# Shaping a minibinder for a Nocardia DUF6968 protein

Our target was a DUF6968 family protein from Nocardia. Its binding site combined a helix bearing both hydrophobic and charged side chains with neighbouring strands and loops.

Target sequence: MLADGERVVCEMLVGPNPEEDRSADGDEGTSVGDWKHPVIARRELRKGEGPVIVSIGLPYQPHQDEPHTWFCPFMIEGLDKLVDQYSGGVDAVQALELGMKMIGDVLAFYNKDGAITWDGHPDLGFPRH

Starting binder, 63 residues: MLTRREREIRDGEQYVENLFEILGDAGPDDEEIEEAIKRAAKYVGLSEEVADEVIDRLRRRRR

Computed backbone of the complex, before any changes:
Amino acid sequence: MLADGERVVCEMLVGPNPEEDRSADGDEGTSVGDWKHPVIARRELRKGEGPVIVSIGLPYQPHQDEPHTWFCPFMIEGLDKLVDQYSGGVDAVQALELGMKMIGDVLAFYNKDGAITWDGHPDLGFPRH
Amino acid sequence: MLTRREREIRDGEQYVENLFEILGDAGPDDEEIEEAIKRAAKYVGLSEEVADEVIDRLRRRRR
């Protein structure tokens, strides 16, 4: 009996058989539940009676041989359209910083009428400069 | 091999392009979207000259 040498086997199981979608569980969020990026941060906002969910994914290198190219993926659910986009940077930190700024720019555009709030406040807490 | 300045411009242009892709289908007048894009370009460190060029290029592609 040798369970040890098979951590690799456990990792392979991830691909073909979907583990439980603890985050999505099949409700409205099939978008986030099917998202290929690990979520590292999430913020729930309100627009009227519906939620607006911001998800920030783990920064990654799109190409292994480009050491100064990092993408930070992000998703915004609950707007008129699904936002599934990324920002780039020279490292993971810069990509994350620019990702949060782009989220702020998008939300500011959609929040011209002030209908989106965070815990009842109009300041949504993302950097915008 | 890109220099530091060239990488900053590349990342800033990518930022503006991706933001334009998100906002450009909103359909409001171009001035509102352009204002949002110009503000973002300054925020990510693009010079006004580079930002104007990126915006002009994106507009030509969408029209």

Every structure and every effect on binding here came from computation, not experiment. Each mutant was compared with the template, meaning the best design up to that point. Substituted residues always belong to the binder.

## Y15R/E32D/Y43H

Tyr15, in binder helix 1, lay against target Leu98, Lys101 and Met102 and hydrogen-bonded to Asp105. In helix 2, Glu32 formed a salt bridge with target Lys112, and Tyr43 met target Lys101, Arg128 and His129. This mutant was predicted to bind far less tightly than the template. It could not be placed reliably, so contacts offered no explanation.

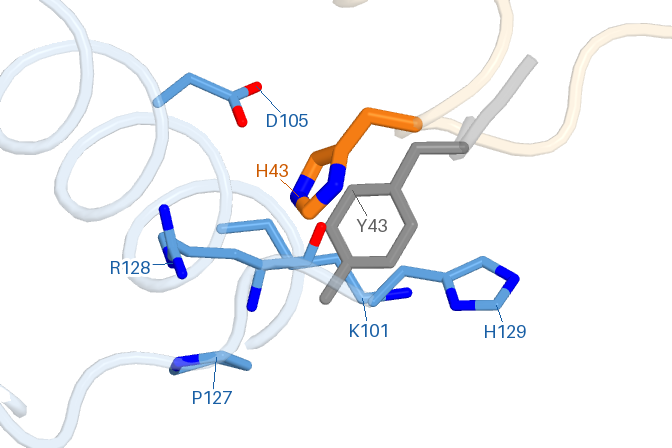
Y43H overlaid on the template pose near target Lys101 and His129, with the old side chain gray, the new one orange and target residues blue. The close-ups each come from a single predicted structure, whose polar contacts are dashed; some don't hold up in repeat predictions, and the text doesn't count them.

## D11N/N18D/D25Y

Asp11 touched target Gly89, Asn18 hydrogen-bonded to target Gln85 and the Tyr86 backbone, and loop residue Asp25 paired with target Lys81. Checked in silico, the mutant looked like a downgrade. Asn11 added target Gly88, but Asp18 lost the hydrogen bonds and Tyr25 the salt bridge. Either loss may have mattered; unlike asparagine, aspartate has no side-chain donor to offer a strand.

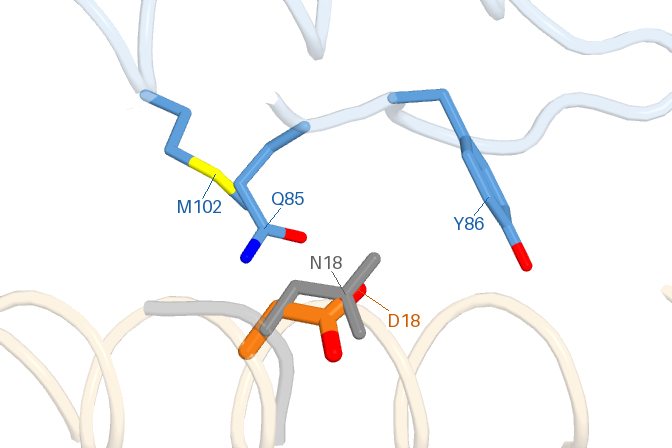
N18D beside target Gln85, Tyr86 and Met102.

## R7E/E17K/A36H

In helix 1, Arg7 rested on target His68 and Val90, while Glu17 had no lasting contact. Ala36, in helix 2, grazed target Phe109. Relative to the template, predicted binding improved, and this became the new template.

Glu7 added a hydrogen bond to target His68. His36 lay against target Ala108 and Phe109 and hydrogen-bonded to the Asp105 backbone. Binder Leu23, Ala40 and Val44 also gained contacts. Histidine may have filled space that alanine left empty, though its share of the gain could not be separated.

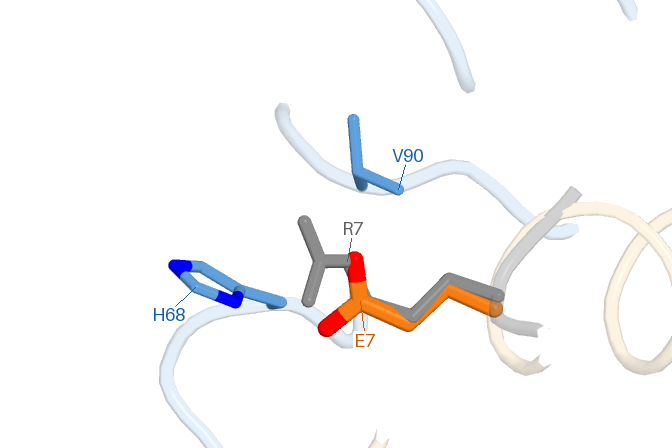
R7E beside target His68 and Val90.

## E7T/L23V/A40Q

Glu7 now held target His68, Leu23 touched target Phe109 and Tyr110, and Ala40 sat against target Asp105. The bottom line was much poorer predicted binding. Gln40 hydrogen-bonded to target His129, but Thr7 scarcely reached His68 and Val23 lost Tyr110. The shorter side chains probably lacked the necessary reach.

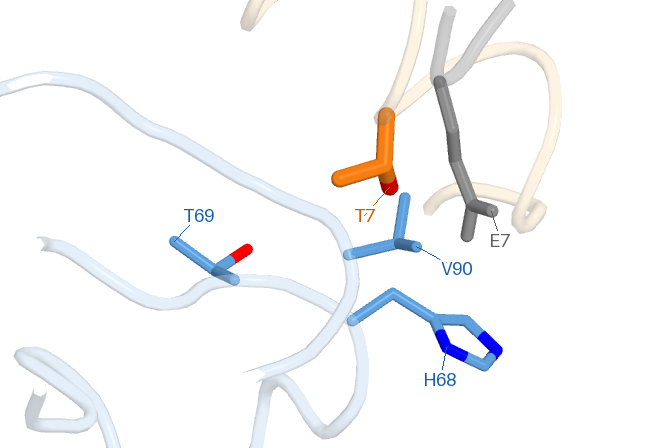
E7T beside target His68, Thr69 and Val90.

## Q14K/E21Q/V44K

Gln14 touched target Tyr86, Glu21 hydrogen-bonded to target Gln85, and Val44 met target Leu98. Modelled binding after these substitutions was sharply reduced. No dependable pose emerged, but a charged lysine facing hydrophobic Leu98 was one plausible cause.

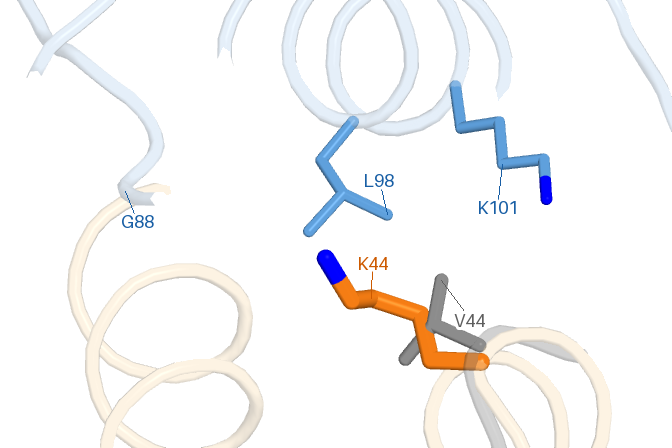
V44K overlaid on the template pose near target Leu98 and Lys101.

## L19F/L23M

Both leucines faced the target helix, Leu19 at Asp105 and Leu23 at Phe109 and Tyr110. The mutant was predicted to bind much more weakly than the template. Its placement was uncertain; perhaps phenylalanine was too bulky to fit between the helices.

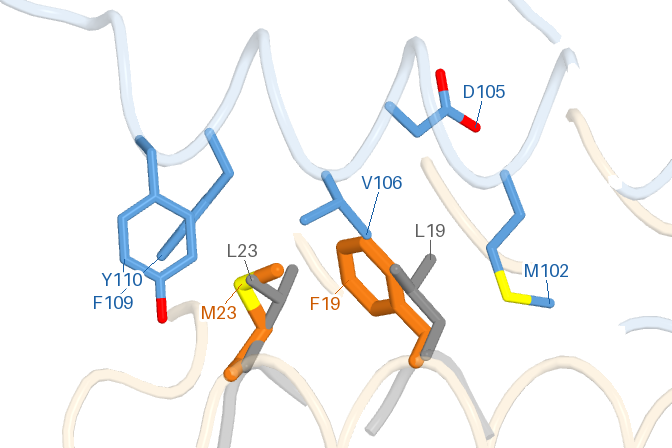
L19F and L23M near target Asp105, Phe109 and Tyr110.

## L19K/A26M

Leu19 bordered target Asp105, and loop residue Ala26 touched target Phe109. In silico, this pair came out as a downgrade. Lys19 did form a salt bridge with Asp105, and Met26 added target Tyr110. However, binder Arg10 lost its hydrogen bond to the target His68 backbone, and binder Glu7 approached the like-charged target Glu66. Those distant costs may have outweighed the local gains.

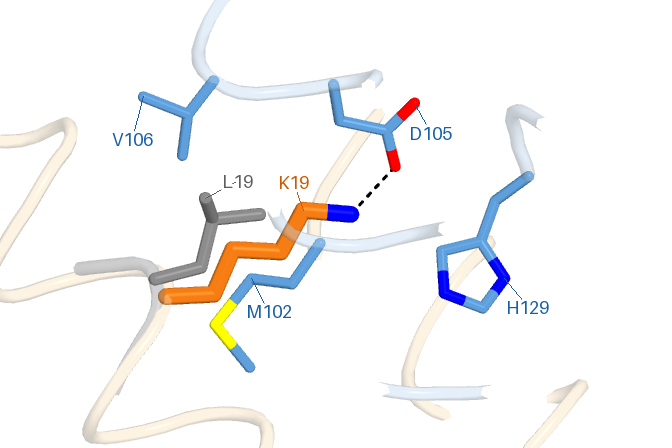
L19K beside target Met102, Asp105 and Val106.

## E7R/L19Y/Y43H

Glu7 hydrogen-bonded to target His68, Leu19 touched target Asp105, and Tyr43 lay against target Lys101 and the Pro127–His129 loop. Against the template, computed binding deteriorated greatly, with no trustworthy pose. Restoring arginine presumably sacrificed the His68 bond, and a ring at position 19 may again have caused crowding.

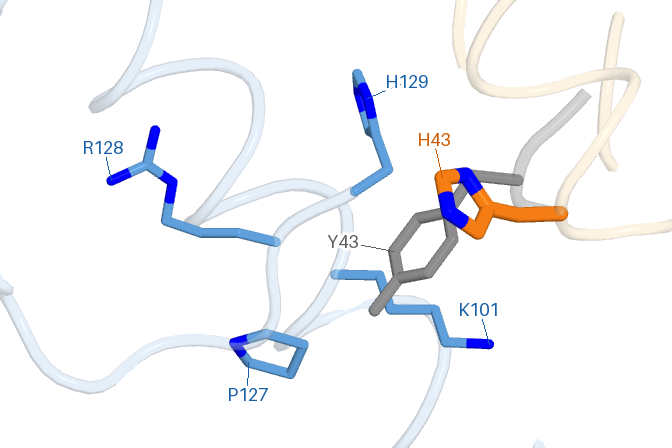
Y43H overlaid on the template pose near target Lys101, Arg128 and His129.

## D11I/E32Q

Asp11 covered target Gly88 and Gly89, while Glu32 touched target Phe109 and paired with Lys112. The predicted result was poorer binding. Ile11 added target Val90, but Gln32 made only a hydrogen bond to Lys112, and binder Glu7 lost its bond to target His68. Extra hydrophobic contact apparently did not repay the weakened polar interactions.

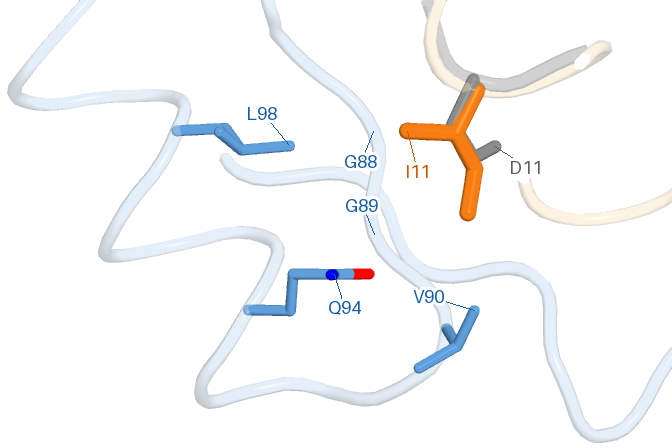
D11I beside target Gly88, Gly89 and Val90.

## E21R/A40M/Y43W

Glu21 bonded to target Gln85, Ala40 abutted target Asp105, and Tyr43 held the target's terminal loop. After these substitutions, expected binding fell steeply. The model gave no reliable arrangement, though three larger side chains could have overfilled the interface.

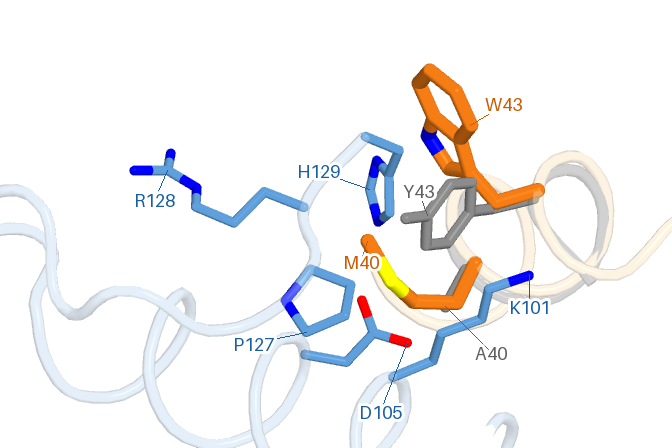
Y43W and A40M overlaid on the template pose near target Asp105, Arg128 and His129.

## D25N/A40I/V44Y

Asp25 paired with target Lys81, while Ala40 and Val44 met target Asp105 and Leu98, respectively. This mutant was computed to bind far less tightly than the template. The salt bridge disappeared, Ile40 and Tyr44 both touched target His129, and the pose shifted, costing binder Asn18 and His36 hydrogen bonds. Added bulk on helix 2 probably displaced the binder.

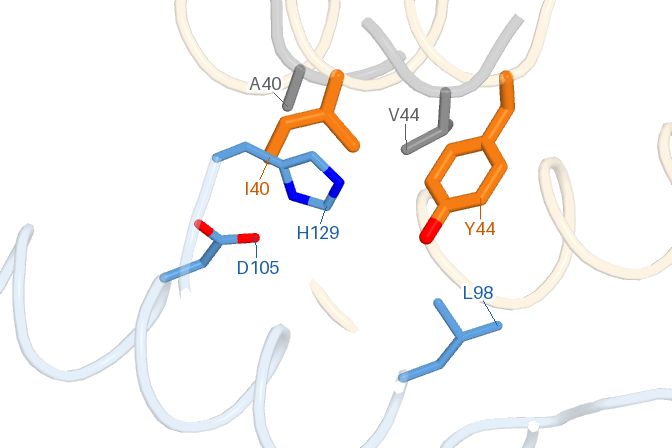
V44Y and A40I near target Leu98, Asp105 and His129, with the template overlaid on the mutant pose.

## Y15F/I22G/I33A

Tyr15 hydrogen-bonded to the target helix, Ile22 nestled among target Phe74, Val83, Gln85 and Val106, and Ile33 touched target Phe109. Checked computationally, this looked like a major downgrade. No pose was convincing; removing the tyrosine hydroxyl and so much hydrophobic surface could both have contributed.

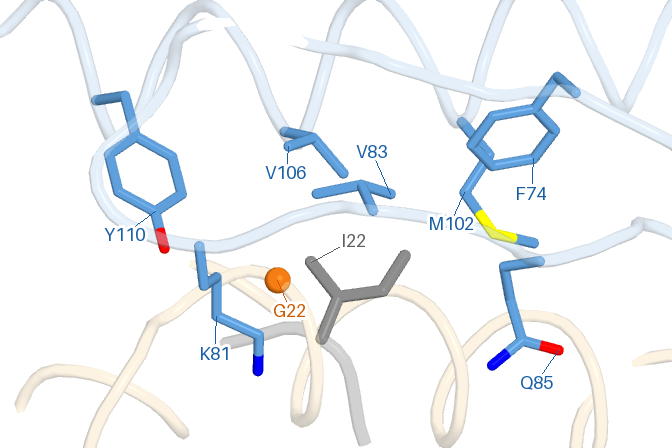
I22G overlaid on the template pose near target Phe74, Val83 and Val106.

## L23T/Y43H

Leu23 spanned target Phe109 and Tyr110, and Tyr43 bridged target Lys101 and the terminal loop. Relative to the template, predicted binding deteriorated. Thr23 lost Tyr110. His43 hydrogen-bonded to target Asp105 and the His129 backbone but left Lys101 and Pro127, suggesting that new polar bonds could not replace the lost packing.

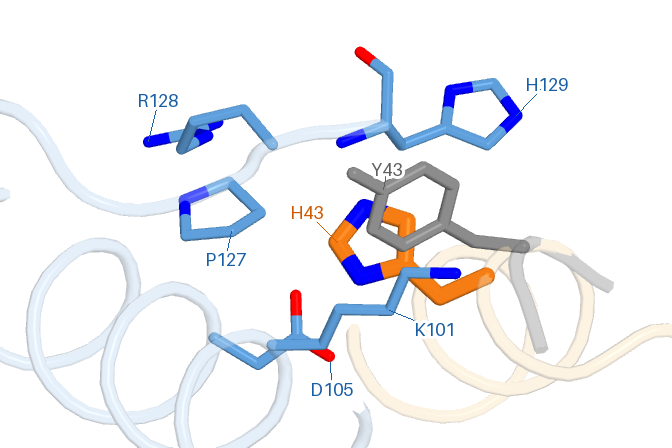
Y43H beside target Asp105, Arg128 and His129.

## I9D/V44I

Ile9, in helix 1, made no persistent target contact, and Val44 touched target Leu98. The bottom line was improved predicted binding, and this mutant became the template. Asp9 still had no steady partner and Ile44 still met Leu98, so the contacts did not explain the gain. Isoleucine's extra carbon may have made a snugger fit, but neither substitution was tested alone.

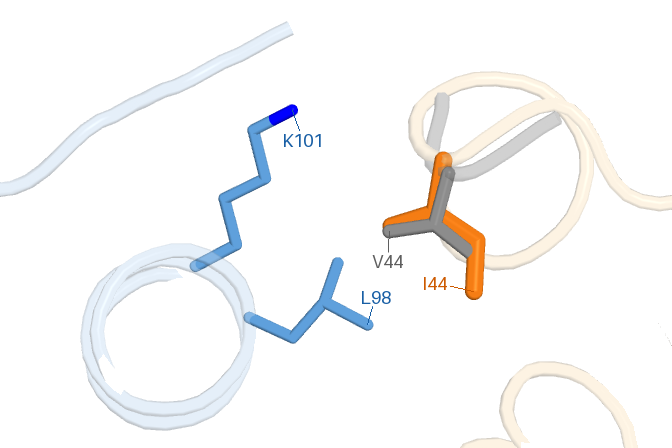
V44I beside target Leu98 and Lys101.

## E8I/Y43H

Glu8, in helix 1, only brushed target Gln94, whereas Tyr43 engaged target Lys101 and the terminal loop. Modelled binding after this pair was reduced. Ile8 found no steady partner, His43 kept only target His129, and binder Glu7 lost its bond to target His68. The smaller ring seemed a likely contributor.

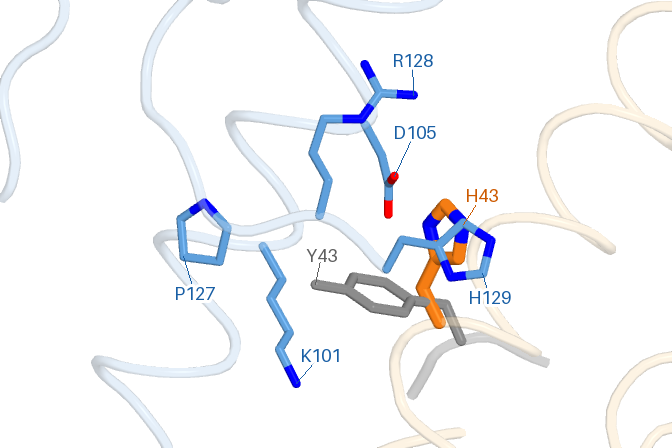
Y43H beside target Lys101, Pro127 and His129.

## Y15P/E21K/H36F

Tyr15 and His36 both hydrogen-bonded to the target helix, and Glu21 to target Gln85. The mutant was predicted to bind far more weakly than the template, and its position remained unresolved. Proline may have disrupted helix 1, and phenylalanine could not have made histidine's side-chain hydrogen bonds.

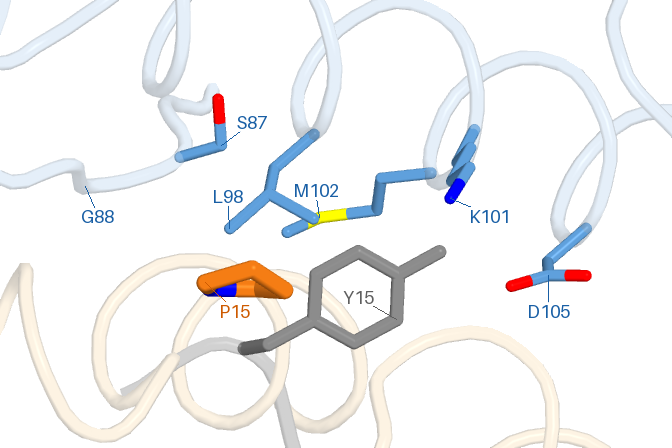
Y15P overlaid on the template pose near target Leu98, Met102 and Asp105.

## R7E/I9D/E17K/A36H/V44I together

The best design carried these five substitutions and was predicted to bind far better than the start, with a confidently modelled interface.

Final sequence: MLTRREEEDRDGEQYVKNLFEILGDAGPDDEEIEEHIKRAAKYIGLSEEVADEVIDRLRRRRR

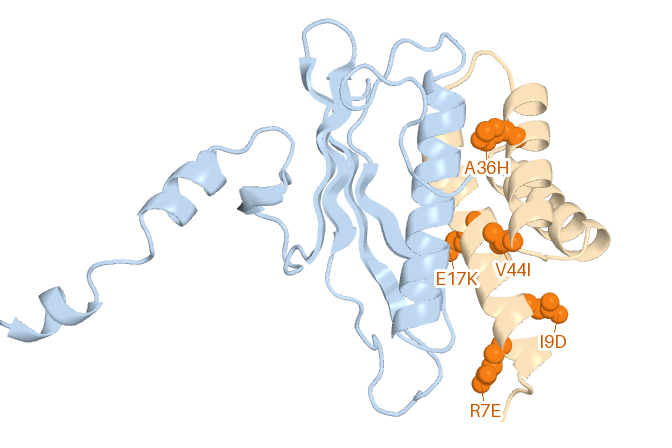
The final complex, with the target pale blue, the binder pale orange and side chains differing from the start as orange spheres.

So what did this target want? Substitutions always came in groups, so each preference is an inference. On binder helix 1, the predictions favored Glu7 bonding to target His68, Tyr15 offering both ring and hydroxyl to the target helix, and the Asn18 amide facing the target strand. They also favored aliphatic side chains at Leu19, Ile22 and Leu23, the last long enough to reach target Tyr110.

On binder helix 2, they favored acidic Glu32 opposite target Lys112, His36 beside target Phe109, a small Ala40, Tyr43 against the target's terminal loop, and a moderately sized hydrophobe, Ile44, on target Leu98. They disfavored rings at binder position 19, bulk at 40, lysine or tyrosine at 44, histidine or tryptophan at 43, and new contacts bought at the expense of established hydrogen bonds.